Client: An aspartate sits one helical turn from a glycine on my target, a bacterial DUF86 domain-containing protein. What does a nanobody need to fit there?

The target: MNARRLRQLDYVGHMIDAIRLVHGYVEGTSREEFFADRKTQQAVILNILVLGEAATQLGNAYPEWAEQHSEVPWRSMRGMRNRLAHGYFEINLEVVWDTIKMSLPELEEKLAKVLHETPYREDL

The starting nanobody: EVQLVESGGGVVQPGGSLRLSCAASGFTLSTSYSYWYRQAAGIERELIASIITPDNIHYVKSVKGRFTISRDNSENTMYLQMNSLRAEDTGLYYCATVPIVPPGAPRKQHWGQGTLVTVSS

Folding the sequences together gives this model.
Amino acid sequence: MNARRLRQLDYVGHMIDAIRLVHGYVEGTSREEFFADRKTQQAVILNILVLGEAATQLGNAYPEWAEQHSEVPWRSMRGMRNRLAHGYFEINLEVVWDTIKMSLPELEEKLAKVLHETPYREDL
Amino acid sequence: EVQLVESGGGVVQPGGSLRLSCAASGFTLSTSYSYWYRQAAGIERELIASIITPDNIHYVKSVKGRFTISRDNSENTMYLQMNSLRAEDTGLYYCATVPIVPPGAPRKQHWGQGTLVTVSS
């Protein structure tokens, strides 16, 4: 038995942190600039993978809680790793860019609402 | 060491305004989730406002439109502007924050000591 186990909101927090890092990395960056910037691509991809891993761990540790918050697309987040990469050299940068621009802002909003509706009560 | 210090509380008449401050040290407020809570006598502490990210600011119904939460990142300070105060707003006001932690670590909510707001009616 783990002496200290991450709670549901710890995982949600790590998801939001990863999304905010991605936003910061591409702030002011055009699609063309992103496709030419391998360093930024790698930093973004790492954090999208962290996002997917946190969602996977949350779903494994708290499956009933995750189902109660079905407004968050937990399954789609778990699949991000597979969508981005089919091997070392088969990263689809179009999918990465679309994820940044189309998916992450909406996901951030949904996760932030969860934190607001489920306040931290660590001292209880 | 994470520390939060509230200030700006006091006695005010109904309809009045107060601005509460929450000065943070030992961490960067702009990367944290920030909250205001209040506690009236004999009642459980209640969340009233939050900044989760700069684009995700929320209020409970009883204060929406009257209270405004904000941050000044250069001063590492959060504020609560309280307008149109009512007797029911009387209570002890706490700021709370959940600082960023390394990936995989549990997060912890930290509390200030509180500042008293009294709306005399």
């Amino acid at each position: 038995m783990n002496a200290r186990r991450l709670r549901q909101l710890d995982y949600v927090g790590h998801m939001i942190d990863a999304i905010r890092l991605v936003h910061g990395y591409v702030e002011g960056t055009s699609r063309e600039e992103f496709f030419a910037d391998r360093k930024t691509q790698q930093a973004v991809i790492l954090n999208i993978l962290v996002l997917g891993e946190a969602a996977t761990q949350l779903g494994n540790a708290y499956p009933e809680w995750a189902e109660q918050h079905s407004e968050v697309p937990w399954r789609s987040m778990r699949g991000m790793r597979n969508r981005l990469a089919h091997g070392y050299f088969e990263i689809n940068l179009e999918v990465v860019w679309d994820t940044i621009k189309m998916s992450l802002p909406e996901l951030e909003e949904k996760l932030a609402k969860v934190l607001h509706e489920t306040p931290y009560r660590e001292d209880l | 060491e994470v520390q939060l210090v509230e200030s700006g509380g006091g006695v005010v008449q109904p309809g009045g305004s107060l601005r509460l401050s929450c000065a943070a040290s030992g961490f960067t407020l702009s990367t944290s989730y920030s909250y205001w809570y209040r506690q009236a006598a004999g009642i459980e502490r209640e969340l009233i406002a939050s900044i989760i990210t700069p684009d995700n600011i929320h209020y409970v119904k009883s204060v929406k439109g009257r209270f405004t939460i904000s941050r000044d990142n250069s001063e590492n300070t959060m504020y609560l502007q309280m307008n149109s105060l009512r007797a029911e707003d009387t209570g002890l006001y706490y700021c709370a924050t959940v600082p960023i932690v390394p990936p995989g670590a549990p997060r912890k909510q930290h509390w200030g000591q509180g500042t008293l707001v009294t709306v005399s009616s």

Consultant: The structures and binding effects I describe are computed estimates that await experimental confirmation. Each chain is numbered sequentially, without antibody conventions. Every swap is in the binder, and each variant is compared with the template, the best design so far.

Client: Does His58Leu/Val101Pro weaken or strengthen association with the target?

Consultant: It is predicted to weaken it greatly. In the template, His58 in CDR2 rests against target Ala112 and His116, while Val101 in CDR3 grazes target His14. The variant has no reliable bound arrangement. Leucine may fit poorly where a flat ring sat, or proline may distort the loop.

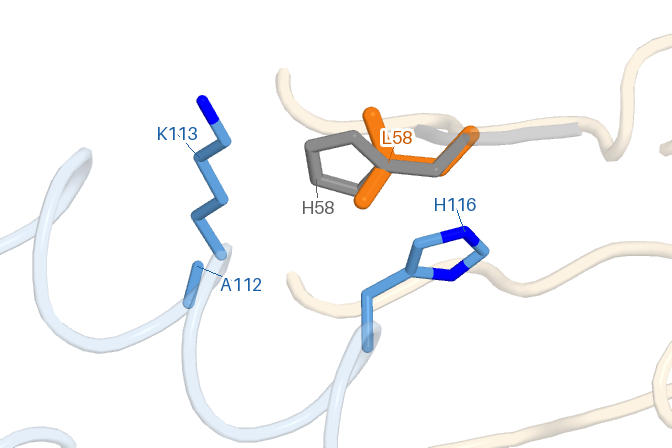
His58Leu overlaid on the template's pose, with the old side chain gray, the new one orange, and target Ala112, Lys113 and His116 blue. The close-ups each come from a single predicted structure, whose polar contacts are dashed; the text counts only contacts that most of the models share.

Client: What does Ile52Leu/His58Gln do to the strength of the complex?

Consultant: It weakens it sharply in the prediction, leaving the binder's placement uncertain. Ile52 in CDR2 normally nestles among target Ile16, Ala112 and Leu115. Leucine is similarly hydrophobic but branches differently, and glutamine lacks His58's ring, so shape may matter at either position.

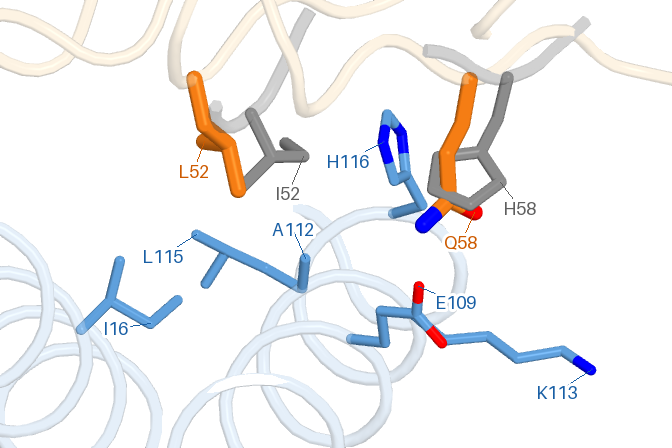
Ile52Leu/His58Gln beside target Ile16, Ala112, Leu115 and His116.

Client: For binding, is Asn56Ala/Pro106Asp an improvement or a regression?

Consultant: A large predicted regression, with no dependable fit. Alanine cannot make the hydrogen bond from CDR2's Asn56 to target Glu108. In CDR3, aspartate replaces a rigid proline lying against target Arg4 and Leu6, which could loosen the loop.

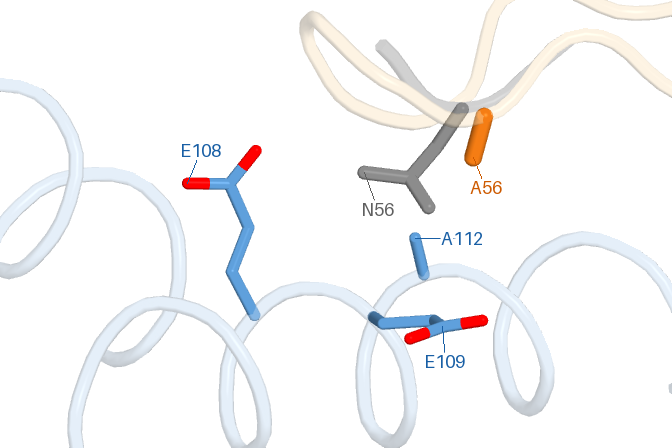
Asn56Ala overlaid on the template's pose, near target Glu108, Glu109 and Ala112.

Client: Would Ser30Arg/Arg107Asn leave binding unaffected?

Consultant: No, predicted binding drops steeply, and no clear pose emerges. Arg107 in CDR3 lies over target Gly13, hydrogen-bonds to its backbone and forms a salt bridge with Asp17. Asparagine is neutral and probably too short for that role. Ser30 in CDR1 bonds through its backbone to target Arg20, so arginine there might add repulsion.

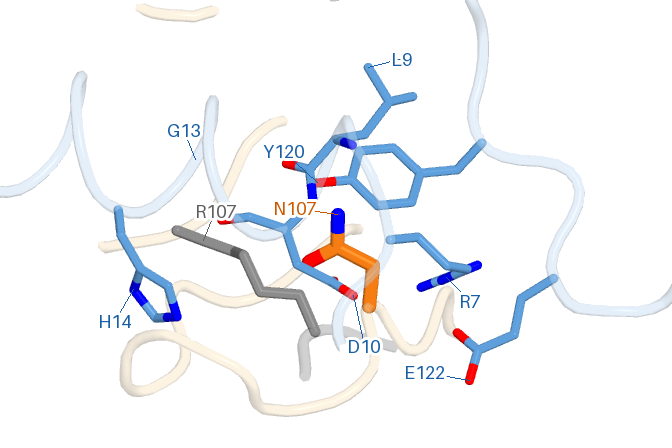
Arg107Asn overlaid on the template's pose, near target Asp10, Gly13 and Tyr120.

Client: Is His58Ile/Pro103Arg likely to gain or lose affinity?

Consultant: It is expected to lose a great deal, and its contacts cannot be assigned. The ring against target Ala112 and His116 is gone again. Pro103 only brushes target His14, but its rigidity may help shape CDR3.

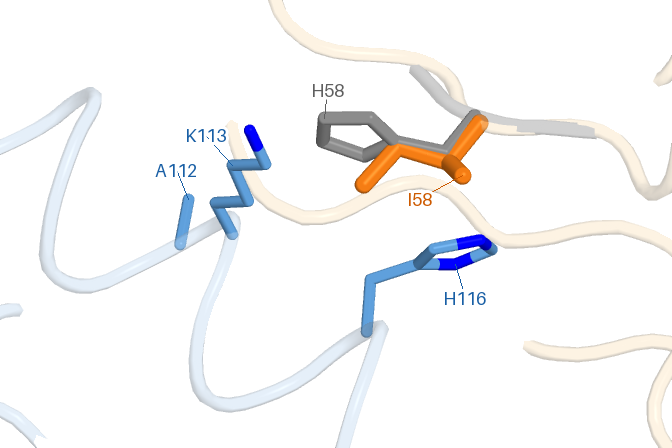
His58Ile overlaid on the template's pose, near target Ala112, Lys113 and His116.

Client: Does Asp55Arg/Ile100Ser weaken or strengthen the association?

Consultant: It strengthens the modelled association, and this variant becomes the template. Asp55 in CDR2 puts a negative charge near target Glu108; arginine removes that mismatch, though it only skims target Pro105 and Glu108. In CDR3, Ser100 hydrogen-bonds to target Asp17, where isoleucine merely packed. Both swaps plausibly suit these acidic spots, despite binder Pro54 losing contact with target Arg20.

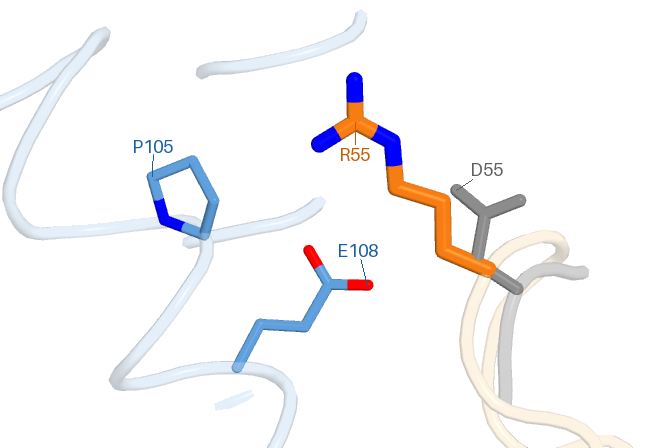
Asp55Arg beside target Pro105 and Glu108.

Client: What does Tyr33Phe/Lys108Arg do to the strength of the complex?

Consultant: It is computed to strengthen it greatly, so both swaps join the template. Phe33 in CDR1 keeps the packing against target Gly13, Ile16 and Leu115, while giving up tyrosine's hydrogen bonds to Asp17 and the Gly13 backbone. Binder Arg108, like the lysine before it, makes only glancing contact. The contacts do not explain the gain, though a hydroxyl may be costly to bury here.

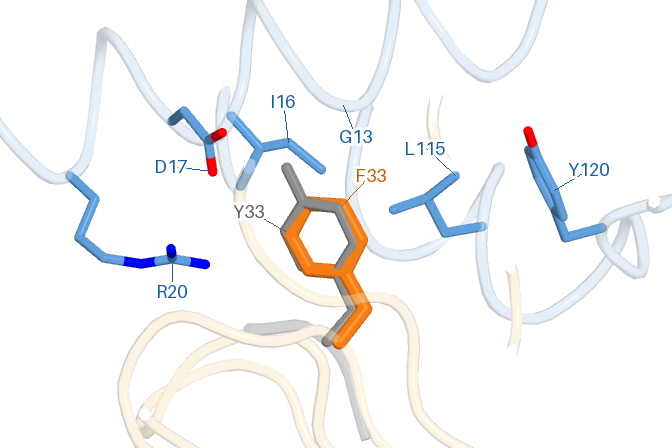
Tyr33Phe among target Gly13, Ile16, Asp17 and Leu115.

Client: Is Thr31Glu/Arg107Tyr an improvement or a regression over that template?

Consultant: A severe regression in predicted binding, without a trustworthy pose. Tyrosine cannot reproduce Arg107's salt bridge to target Asp17. Thr31 in CDR1 leans on target Arg20, where glutamate might seem complementary, but its own effect cannot be separated out.

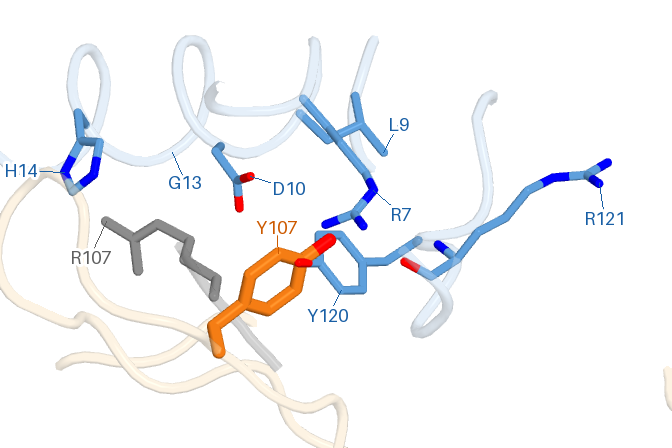
Arg107Tyr overlaid on the template's pose, near target Asp10, Gly13 and Tyr120.

Client: Is it true that Ile52Asp/Arg107Leu would leave binding unaffected?

Consultant: No, modelled binding falls heavily, and the binder finds no convincing position. Aspartate brings charge to the hydrophobic contact with target Ala112 and Leu115, while leucine removes the charge paired with target Asp17. Either could be enough.

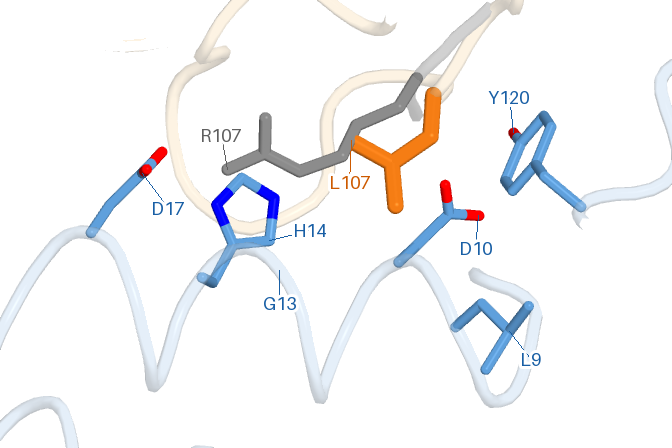
Arg107Leu overlaid on the template's pose, near target Gly13, Asp17 and Tyr120.

Client: Should I expect Tyr35Arg/Ser100Asp to gain or lose affinity?

Consultant: Expect a large loss, with the predicted pose unresolved. Tyr35 in CDR1 lightly touches target Leu115, an unpromising neighbour for arginine. Asp100 replaces a hydrogen-bond partner of target Asp17 with a like charge, which probably repels it.

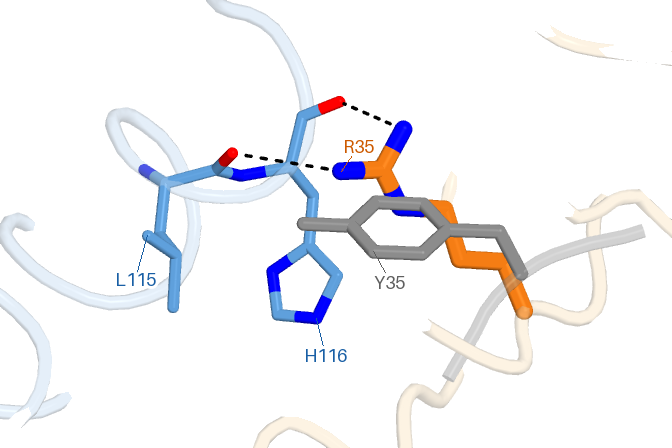
Tyr35Arg beside target Leu115 and His116.

Client: Does Tyr35Phe/Pro103Asp weaken or strengthen the association?

Consultant: It is predicted to weaken it drastically, leaving no well-defined complex. Tyr35 and Pro103 scarcely reach target Leu115 and His14, respectively, so direct contacts do not account for this. Either residue might support the binder's own loop structure.

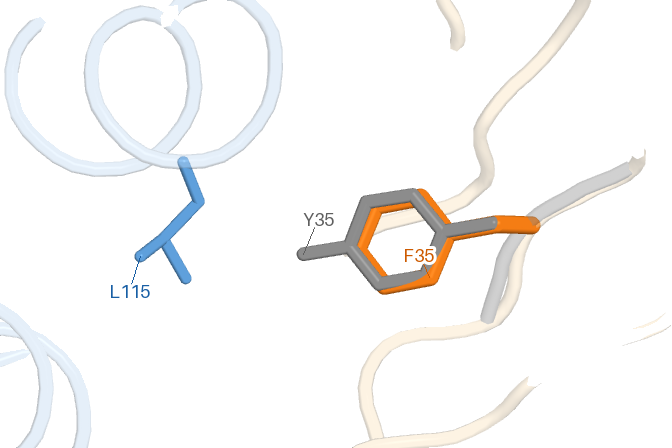
Tyr35Phe overlaid on the template's pose, near target Leu115.

Client: What does Ala105Ser/Gln109Arg do to the strength of the complex?

Consultant: Nothing notable in the prediction, so the template stays. In CDR3, Ser105 keeps alanine's backbone hydrogen bond to target His14, and Arg109 lies against target Tyr120 as glutamine does. A backbone bond can survive a small side-chain change, and both long side chains can supply packing.

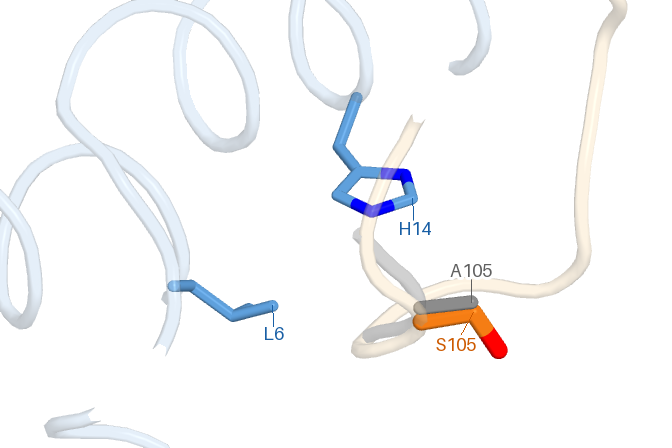
Ala105Ser beside target Leu6 and His14.

Client: Is Thr53Arg/His58Asn an improvement or a regression?

Consultant: A regression in computed binding. In CDR2, Arg53 trades threonine's hydrogen bond to target Glu108 for a salt bridge, but also approaches the like charge of target Arg20. Binder Asn56 loses its hydrogen bond to Glu108, and Asn58 keeps target His116 but loses Ala112. Those costs seem to outweigh the new pairing.

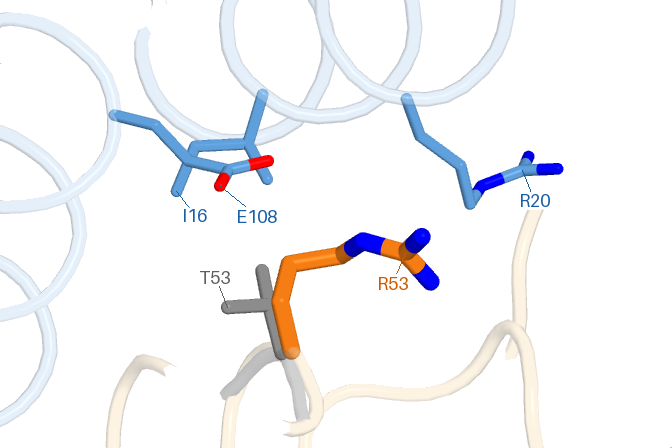
Thr53Arg among target Ile16, Arg20 and Glu108.

Client: Would Tyr59Phe/Gly104Tyr leave binding unaffected?

Consultant: No, predicted binding drops a long way, with no credible placement. Gly104 in CDR3 bonds through its backbone to target His14, and a bulky ring may crowd that approach or disfavor the turn. Tyr59 in CDR2 hardly meets target His116, making it the less likely cause.

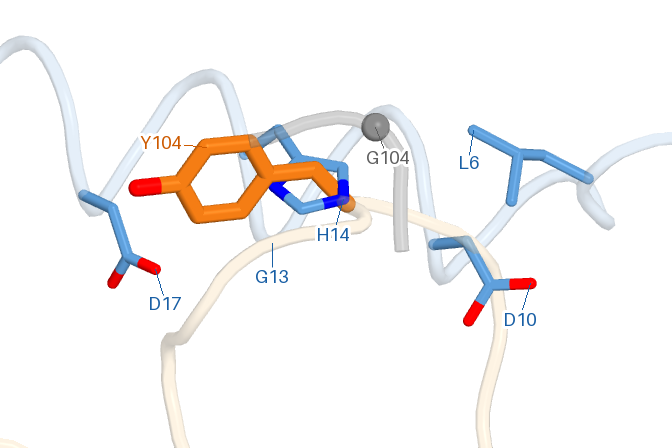
Gly104Tyr overlaid on the template's pose, near target Asp10, His14 and Asp17.

Client: Is Arg55Thr/Pro102Ser likely to gain or lose affinity?

Consultant: Likely neither; predicted affinity holds, and the template stays. In this template, Arg55 hydrogen-bonds to target His23 and forms a salt bridge with Glu108, whereas threonine only grazes Glu108. Ser102, like proline, just brushes target His14. This suggests that binder position 55 does not need a positive charge.

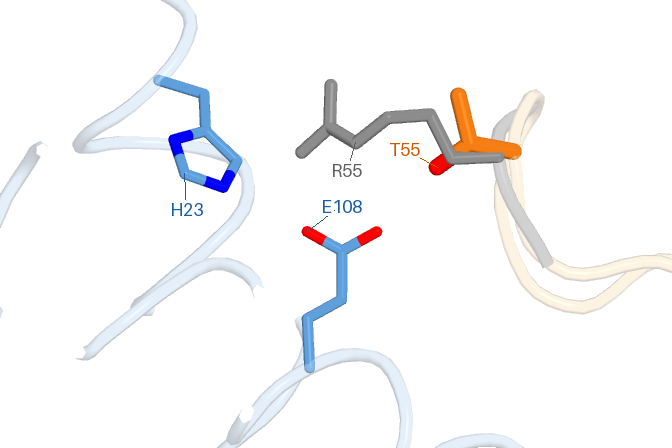
Arg55Thr beside target His23 and Glu108.

Client: Which design comes out best overall?

Consultant: The one carrying Tyr33Phe/Asp55Arg/Ile100Ser/Lys108Arg. It has a confidently modelled interface and is predicted to bind far better than the start.

Its sequence: EVQLVESGGGVVQPGGSLRLSCAASGFTLSTSFSYWYRQAAGIERELIASIITPRNIHYVKSVKGRFTISRDNSENTMYLQMNSLRAEDTGLYYCATVPSVPPGAPRRQHWGQGTLVTVSS

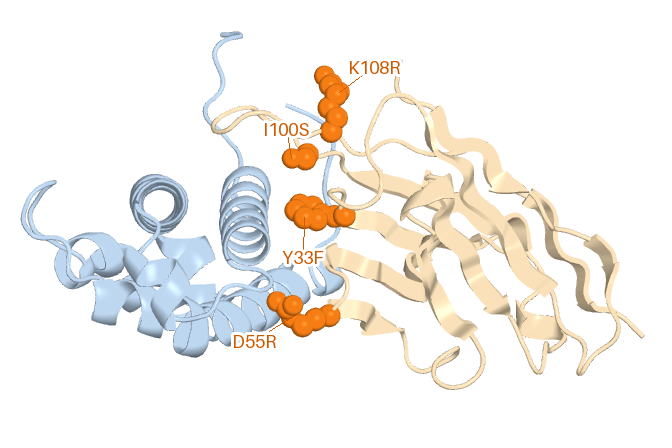
The whole final complex, with the target pale blue, the binder pale orange, and side chains that differ from the start as orange spheres.

Client: So what does this target want from a binder?

Consultant: The swaps come in pairs, so individual roles are inferred. The predictions favor hydrophobic Phe33 and Ile52 against the target patch of Gly13, Ile16, Ala112 and Leu115, with His58's ring spanning Ala112 and His116. They favor Arg107's positive charge and Ser100's small hydroxyl at target Asp17, and the compact hydrogen-bonding side chains of Thr53 and Asn56 at target Glu108.

They also favor keeping binder Tyr35, Pro103, Gly104 and Pro106, while binder positions 55, 102, 105 and 109 allow some variation. They argue against acidic residues facing target Asp17 or Glu108, charge on the hydrophobic patch, arginine near target Arg20, and bulk at binder position 104.